Side-chain swaps in a nanobody against an Enterobacteriaceae cytochrome

The target is a cytochrome from Enterobacteriaceae: MTNETKPLTDFDQMMKDLSAENKPVEFGKYTFYVRPMTVAEYNIHTENDDKLSRDEETIFRCTMNKDGSQMFTNIEQVKLLNVQLRRVLIGNIAHLTLYIDPAVFEKK

The starting nanobody, numbered sequentially and not by an antibody scheme, is: QVQLVESGGGLVQAGGSLRLSCVVSGSISSFNIMGWYRQAPGKQRELVAAINSDGYTVYVDSVKGRFTISKDNAKKTVYLQMNSLKPEDTADYFCNLKQFGKEVRNVWGQGTQVTVSS

This is the structural model for those sequences.
């Protein structure tokens, strides 16, 4: 356990550990990176009843380059991905958003 | 290294047509997206149209029905046929190649100016 006299640094480090590092997602010989939705993005996602636009918007927001910048510059580009890739991306984004690996807490 | 060279821009009256070309030098990955973007003075660069390695295309609403993106794989060239041009289409047009692999690589051309007079 870190020193309790470092309140902001310890909390900032915990939030960083709980914030997804961009997760590599393998699709054949290709590597993509995803991050979890923020709380605000999750609310937008769950309130959108149109599954196609909902998933496209989430893939657009949460698919990253390795350096952390956003991979797509326009949501229309997401429509150029095949169905299997879109399912893999949205599945991994959802998993990261909804599950926290207990081992993350043990790294400290 | 991969380079993109655009051509075909120019001055045209409203209602006219232009065909832009973008020639790729270098290796292109088997999974890629090529596209045309445009940037008017003082505005952000925006997508116009894109085409993937399988030939599927997308367009932004403002150009649907007027612009057509296509490609010639043998010549490593992507085209933008622009019909029924409007003054609001005036911009620098840029070609982009997004190549997928272990890392995604984005390559941009230098741009070609399209000016549509009324």
């Amino acid at each position: 356990m870190t020193n309790e006299t470092k309140p902001l640094t310890d909390f900032d480090q915990m939030m960083k550990d709980l914030s997804a590092e961009n997760k590599p997602v393998e699709f054949g010989k290709y590597t993509f990176y995803v991050r979890p939705m923020t709380v605000a993005e999750y609310n937008i996602h769950t309130e959108n009843d149109d599954k196609l636009s909902r998933d496209e918007e989430t893939i657009f927001r949460c698919t990253m380059n390795k350096d952390g910048s956003q991979m797509f510059t326009n949501i229309e580009q997401v429509k150029l991905l095949n169905v299997q890739l879109r399912r893999v991306l949205i599945g991994n984004i959802a998993h990261l958003t909804l599950y926290i690996d207990p081992a993350v807490f043990e790294k400290k | 290294q991969v380079q993109l060279v655009e051509s075909g821009g120019g001055l045209v009256q409203a209602g006219g047509s232009l065909r832009l070309s973008c020639v790729v030098s270098g290796s292109i990955s088997s999974f890629n997206i090529m596209g045309w973007y445009r940037q008017a003075p003082g505005k952000q660069r925006e997508l116009v149209a894109a085409i993937n390695s399988d030939g599927y295309t997308v367009y932004v609403d403002s150009v649907k029905g007027r612009f057509t993106i296509s490609k010639d794989n043998a010549k490593k060239t992507v085209y933008l046929q622009m019909n029924s041009l409007k003054p609001e289409d005036t911009a620098d047009y840029f070609c982009n190649l997004k190549q997928f692999g272990k890392e995604v690589r984005n390559v941009w051309g230098q741009g070609t100016q399209v000016t549509v007079s009324s």

Nothing here is measured; every structure and every effect on binding is a model's prediction.

Round 1. The starting nanobody is the first template, the design against which a swap is judged. What N52S produces is much weaker predicted binding. In CDR2, Asn52 hydrogen-bonds to the backbone of target Leu80 and rests against that residue. With serine, the model finds no reliable binding pose, perhaps because the shorter side chain cannot reach the same backbone.

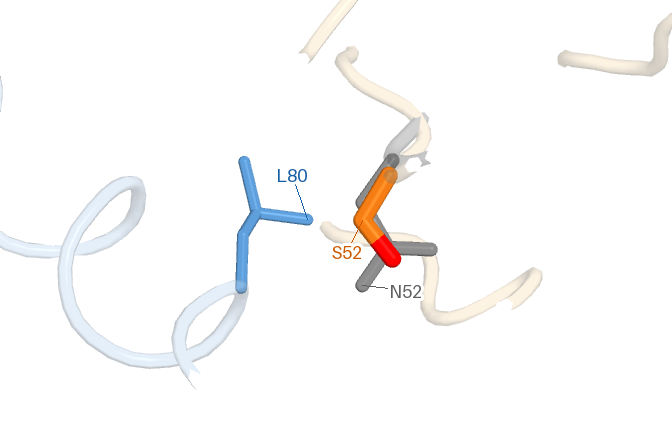
N52S beside target Leu80, with the old side chain in gray, the new one in orange and the target in blue. Only one of the repeated predictions is pictured each time, with dashes for its possible hydrogen bonds; the description keeps to bonds found in a majority of the models.

Round 2. Of the template and the N96Q variant, the better predicted binder is the variant, by far. Asn96 in CDR3 has no steady contact with the target, whereas glutamine, one methylene longer, just reaches target Gln77. The extra length may bring the amide toward a polar partner, though so light a contact hardly explains the size of the gain. This variant becomes the template.

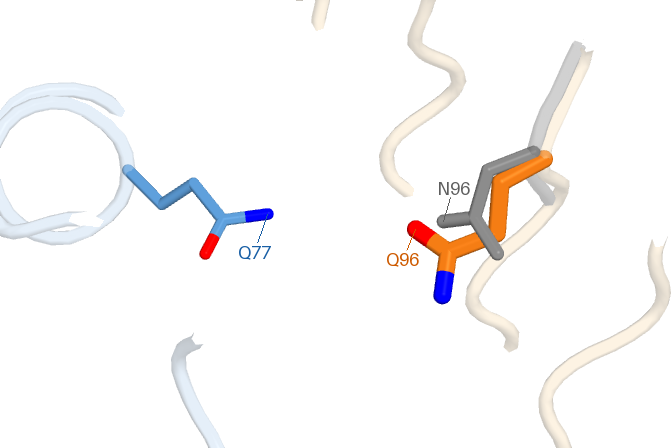
N96Q beside target Gln77.

Round 3. For G101Y, the computed verdict on binding is strongly unfavorable. Gly101 in CDR3 makes a backbone-to-backbone hydrogen bond with Thr31, on a strand of the target, and the tyrosine variant cannot be placed with confidence. The pairing may depend on the close approach or unusual backbone angles that glycine allows.

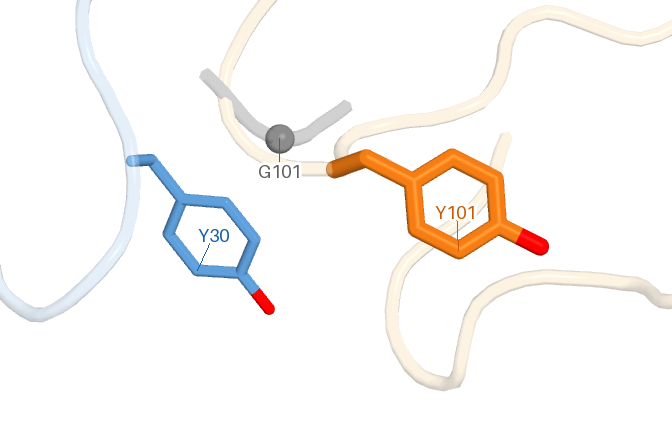
G101Y beside target Tyr30.

Round 4. The swap F100V is predicted to underperform the template by a wide margin. Phe100 in CDR3 lies against target Tyr30 and Phe32, while valine leaves the pose uncertain. A short, branched side chain probably cannot cover this aromatic patch as a flat ring does.

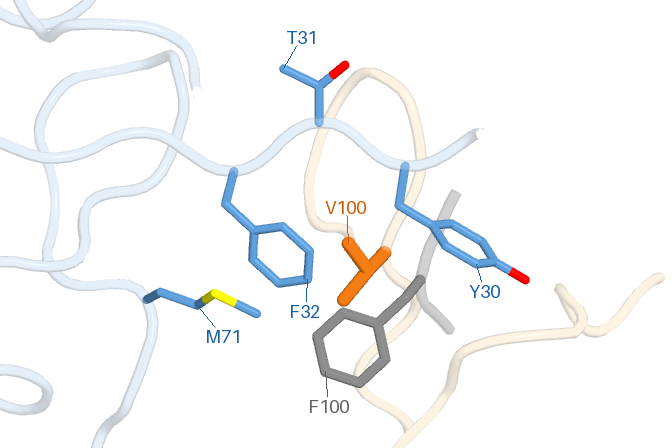
F100V with target Tyr30, Thr31, Phe32 and Met71.

Round 5. What F31W brings is weaker modelled binding. Phe31 in CDR1 sits against target Tyr30 and Leu85. Tryptophan keeps these partners and adds target Phe27 and Phe32, so the contacts alone do not explain the loss. Touching more of the target need not mean fitting it better, and phenylalanine stays.

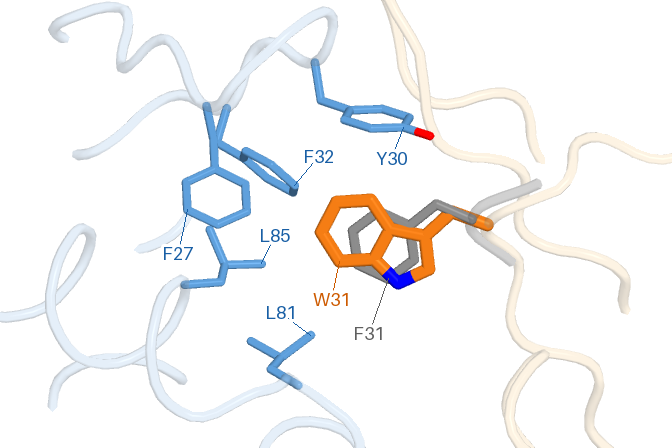
F31W among target Phe27, Tyr30, Phe32, Leu81 and Leu85.

Round 6. Between the template and the G101R variant, the template is expected to bind far better. Arginine only grazes target Lys29 and Tyr30, and the backbone hydrogen bond to target Thr31 passes from nanobody position 101 to its neighbor Lys102. This shift suggests that a large side chain here pushes the loop out of its preferred alignment with the strand.

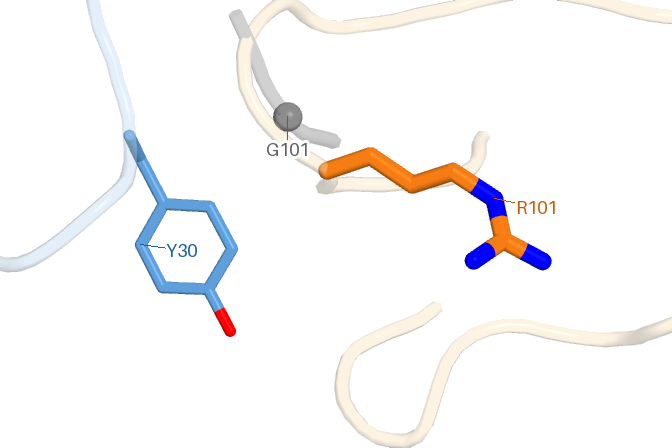
G101R beside target Tyr30.

Round 7. Looking at Y56F, the predicted verdict is neutral. Tyr56 in CDR2 only brushes target Leu80, and phenylalanine does the same. The hydroxyl that distinguishes them seems to contribute little, and the template keeps its tyrosine.

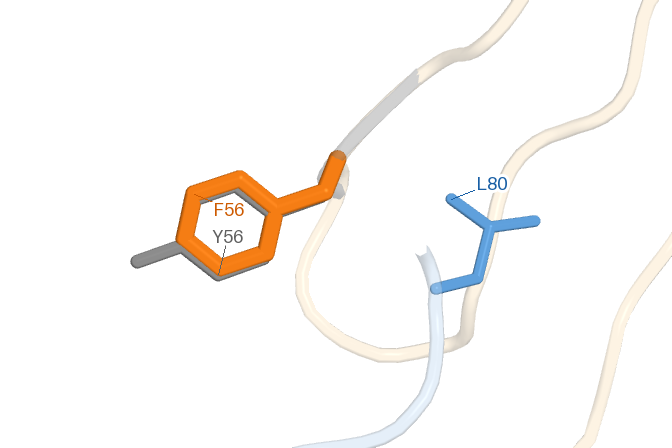
Y56F beside target Leu80.

Round 8. With N52H, predicted binding stands far below the template's. Asparagine's hydrogen bond and packing at target Leu80 give way to a complex that the model cannot settle. Histidine can also donate a hydrogen bond, but its ring probably presents the donor at the wrong distance or angle.

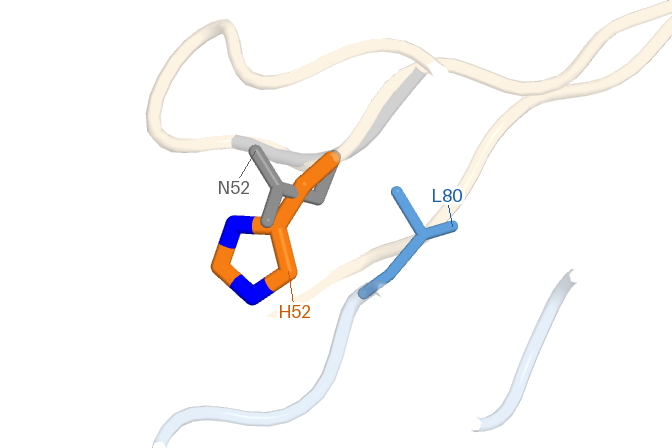
N52H beside target Leu80.

Round 9. K98R produces much weaker computed binding. Lys98 in CDR3 hydrogen-bonds to the backbone of target Met71, as does arginine. Further along the loop, however, nanobody Glu103 loses contact with target Lys66, and nanobody Val104 with target Met71. The bulkier guanidinium group may keep the local bond at the cost of disturbing the surrounding loop.

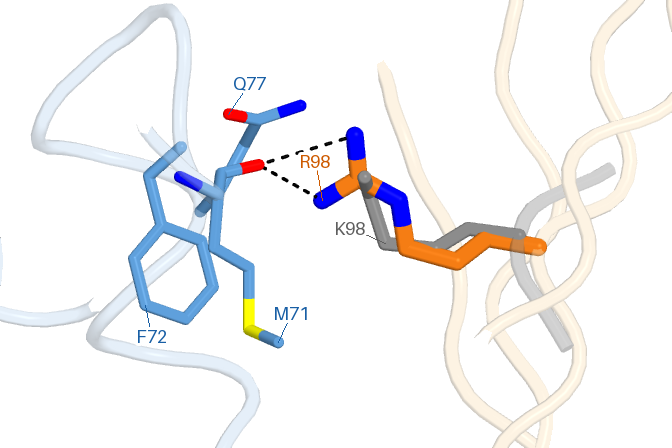
K98R with target Met71, Phe72 and Gln77.

Round 10. Of the template and the Y56L variant, neither is clearly the better predicted binder. Leucine settles against target Leu80, which tyrosine only skims, yet the closer contact brings no evident benefit. Nanobody position 56 appears tolerant of different hydrophobic shapes, and the template is unchanged.

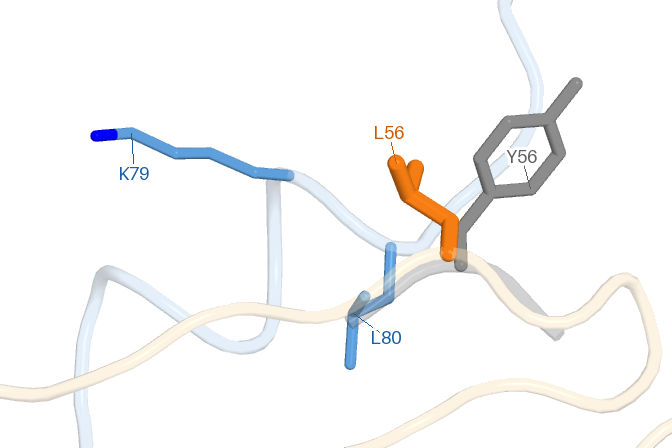
Y56L with target Lys79 and Leu80.

Round 11. On I33P, the modelled binding verdict is sharply unfavorable. Ile33 in CDR1 makes hydrophobic contact with target Leu80, and proline yields no dependable pose. Proline removes the branched side chain, lacks a backbone NH and restricts the chain's geometry, any of which could be responsible.

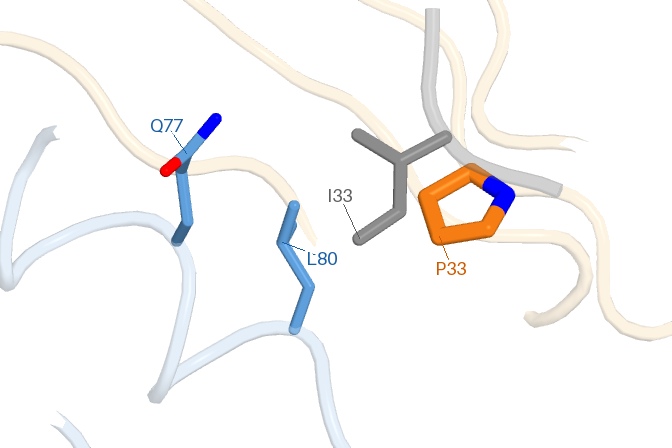
I33P with target Gln77 and Leu80.

Round 12. Set against the template, V58H is predicted to fall far short. Val58 in CDR2 nestles against target Glu76 and Leu80, while the histidine variant has no trustworthy placement. A compact nonpolar group seems to suit this spot better than a larger, more polar ring.

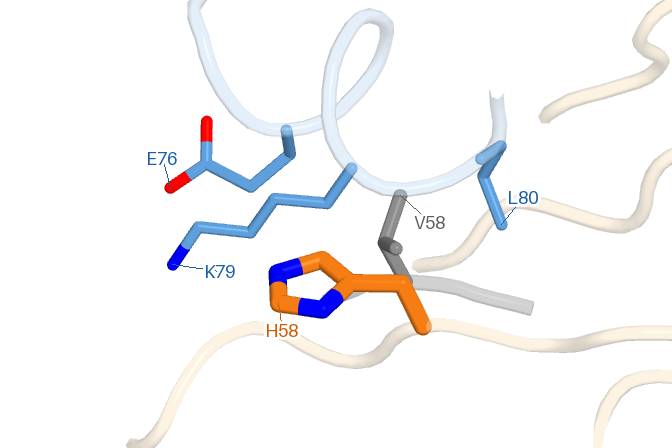
V58H with target Glu76, Lys79 and Leu80.

Round 13. What N52Y yields is a steep drop in predicted binding. Asparagine fits against target Leu80 and bonds to its backbone, but tyrosine gives no convincing complex. Its hydroxyl sits at the far end of a large ring, probably too far out to stand in for the amide.

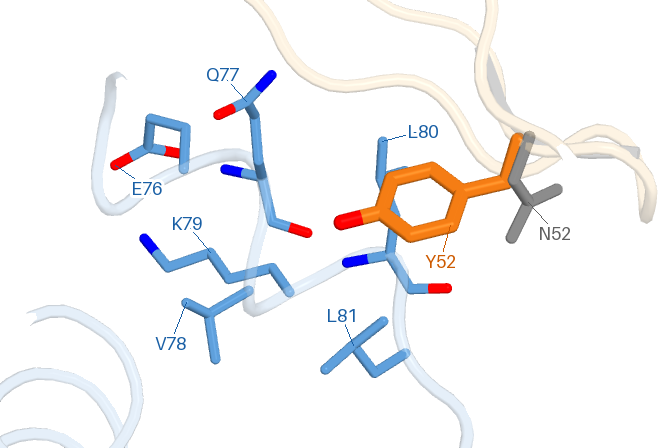
N52Y laid onto the template's pose, with target residues Glu76 through Leu81.

Round 14. Of the template and the F100W variant, the model strongly prefers the template as a binder. Phenylalanine's packing with target Tyr30 and Phe32 gives way to an unresolved pose. Since both the smaller valine and the larger tryptophan fare badly, the site appears to select for size and shape as well as hydrophobicity.

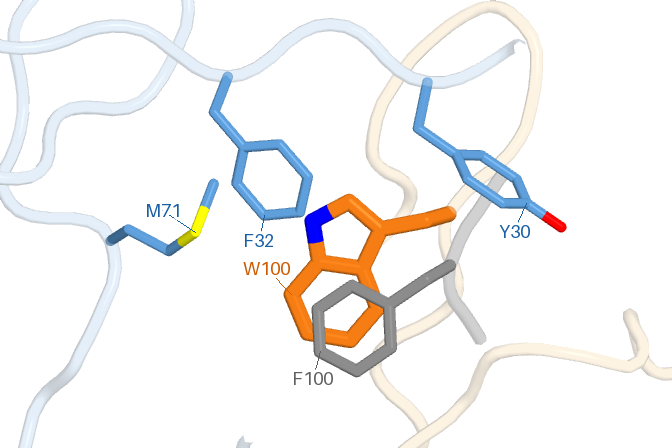
F100W with target Tyr30, Phe32 and Met71.

Round 15. For N52F, the predicted verdict is heavily unfavorable. The phenyl ring cannot replace asparagine's hydrogen bond to the backbone of target Leu80, and no reliable pose emerges. Taken with serine, histidine and tyrosine, this suggests that the position needs both asparagine's size and its bonding geometry.

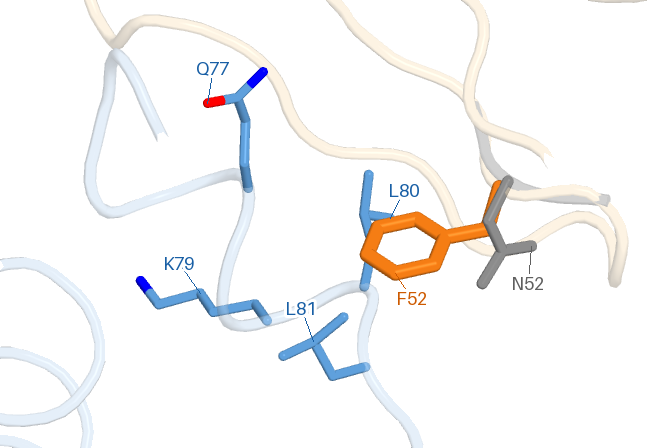
N52F laid onto the template's pose, with target Gln77, Lys79, Leu80 and Leu81.

Round 16. The swap V104T outperforms the template in computed binding. Val104 in CDR3 leans on target Met71, and the similarly shaped threonine does too, so the contacts do not account for the gain. Possibly a hydroxyl in place of a methyl suits a partly exposed position. V104T joins N96Q in the template.

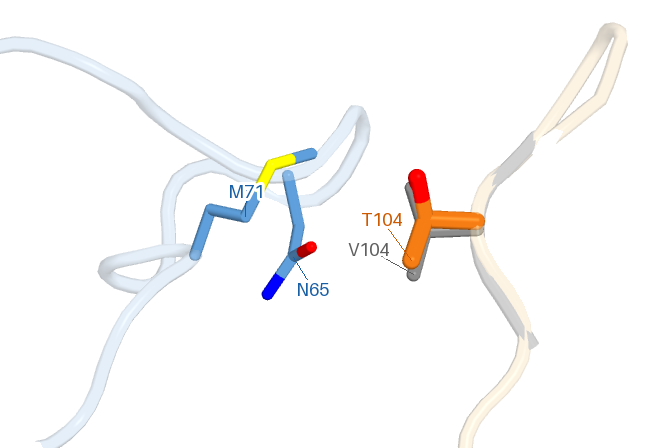
V104T with target Asn65 and Met71.

Round 17. What K98L produces is tighter predicted binding. Lysine's hydrogen bond to the backbone of target Met71 is replaced by leucine packing against target Phe72. Elsewhere on the nanobody, Ile33 now meets target Gln77, Leu47 meets target Glu76, and Gln96 hydrogen-bonds to target Thr73, while Glu103 parts from target Lys66. A shorter, uncharged side chain may let the surfaces seat more closely than lysine or arginine does. The swap is kept.

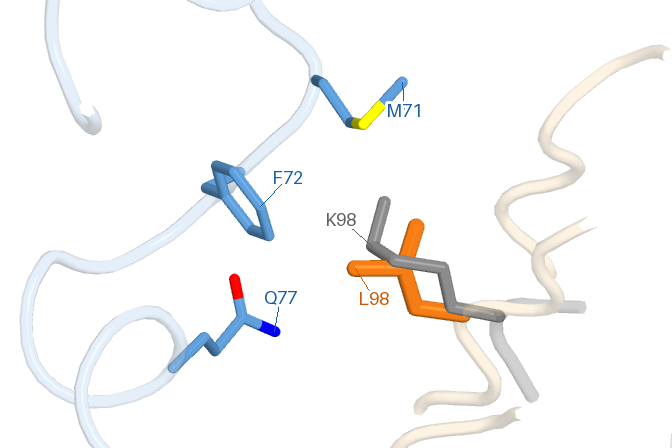
K98L with target Met71, Phe72 and Gln77.

The best design overall carries N96Q/K98L/V104T, has a confidently modelled interface and is predicted to bind far better than the starting nanobody: QVQLVESGGGLVQAGGSLRLSCVVSGSISSFNIMGWYRQAPGKQRELVAAINSDGYTVYVDSVKGRFTISKDNAKKTVYLQMNSLKPEDTADYFCQLLQFGKETRNVWGQGTQVTVSS

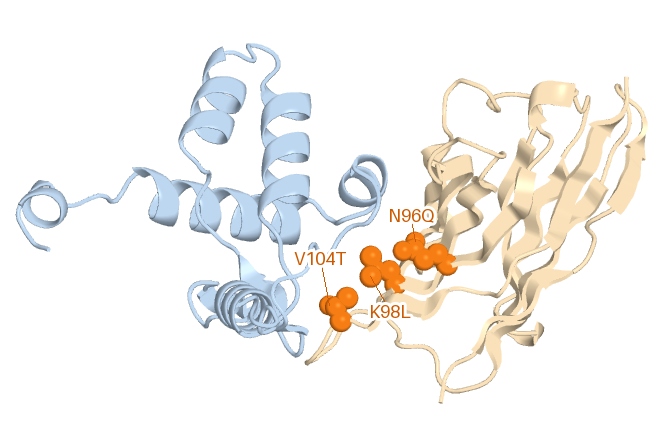
The whole final complex, with the target in pale blue, the nanobody in pale orange and the side chains changed by N96Q/K98L/V104T as orange spheres.

The predictions favor a binder that meets the target's aromatic strand surface with phenyl rings. Nanobody Phe31 covers target Tyr30 and Leu85, and nanobody Phe100 covers target Tyr30, Phe32, Met71 and Phe72. Next to it, glycine is favored at position 101, where the backbone pairs with target Thr31. Around target Leu80, the preference is for the nanobody's branched, nonpolar Ile33 and Val58, with the small amide of Asn52 bonding to the target backbone.

The predicted gains all lie in CDR3: a longer amide at 96 to reach target Thr73 and Gln77, an aliphatic side chain at 98 against target Phe72, and threonine at 104 beside target Met71. The nanobody's Ser30 and framework Tyr37 add hydrogen bonds, and its framework Leu47 adds packing, though no swap tests them. Its position 56 accepts tyrosine, phenylalanine or leucine about equally.

On the nanobody, the predictions argue against tryptophan at 31 or 100, valine at 100, large side chains at 101, serine or rings at 52, proline at 33, histidine at 58 and arginine at 98. Across these positions, they favor side chains that match the available space over those that simply add bulk.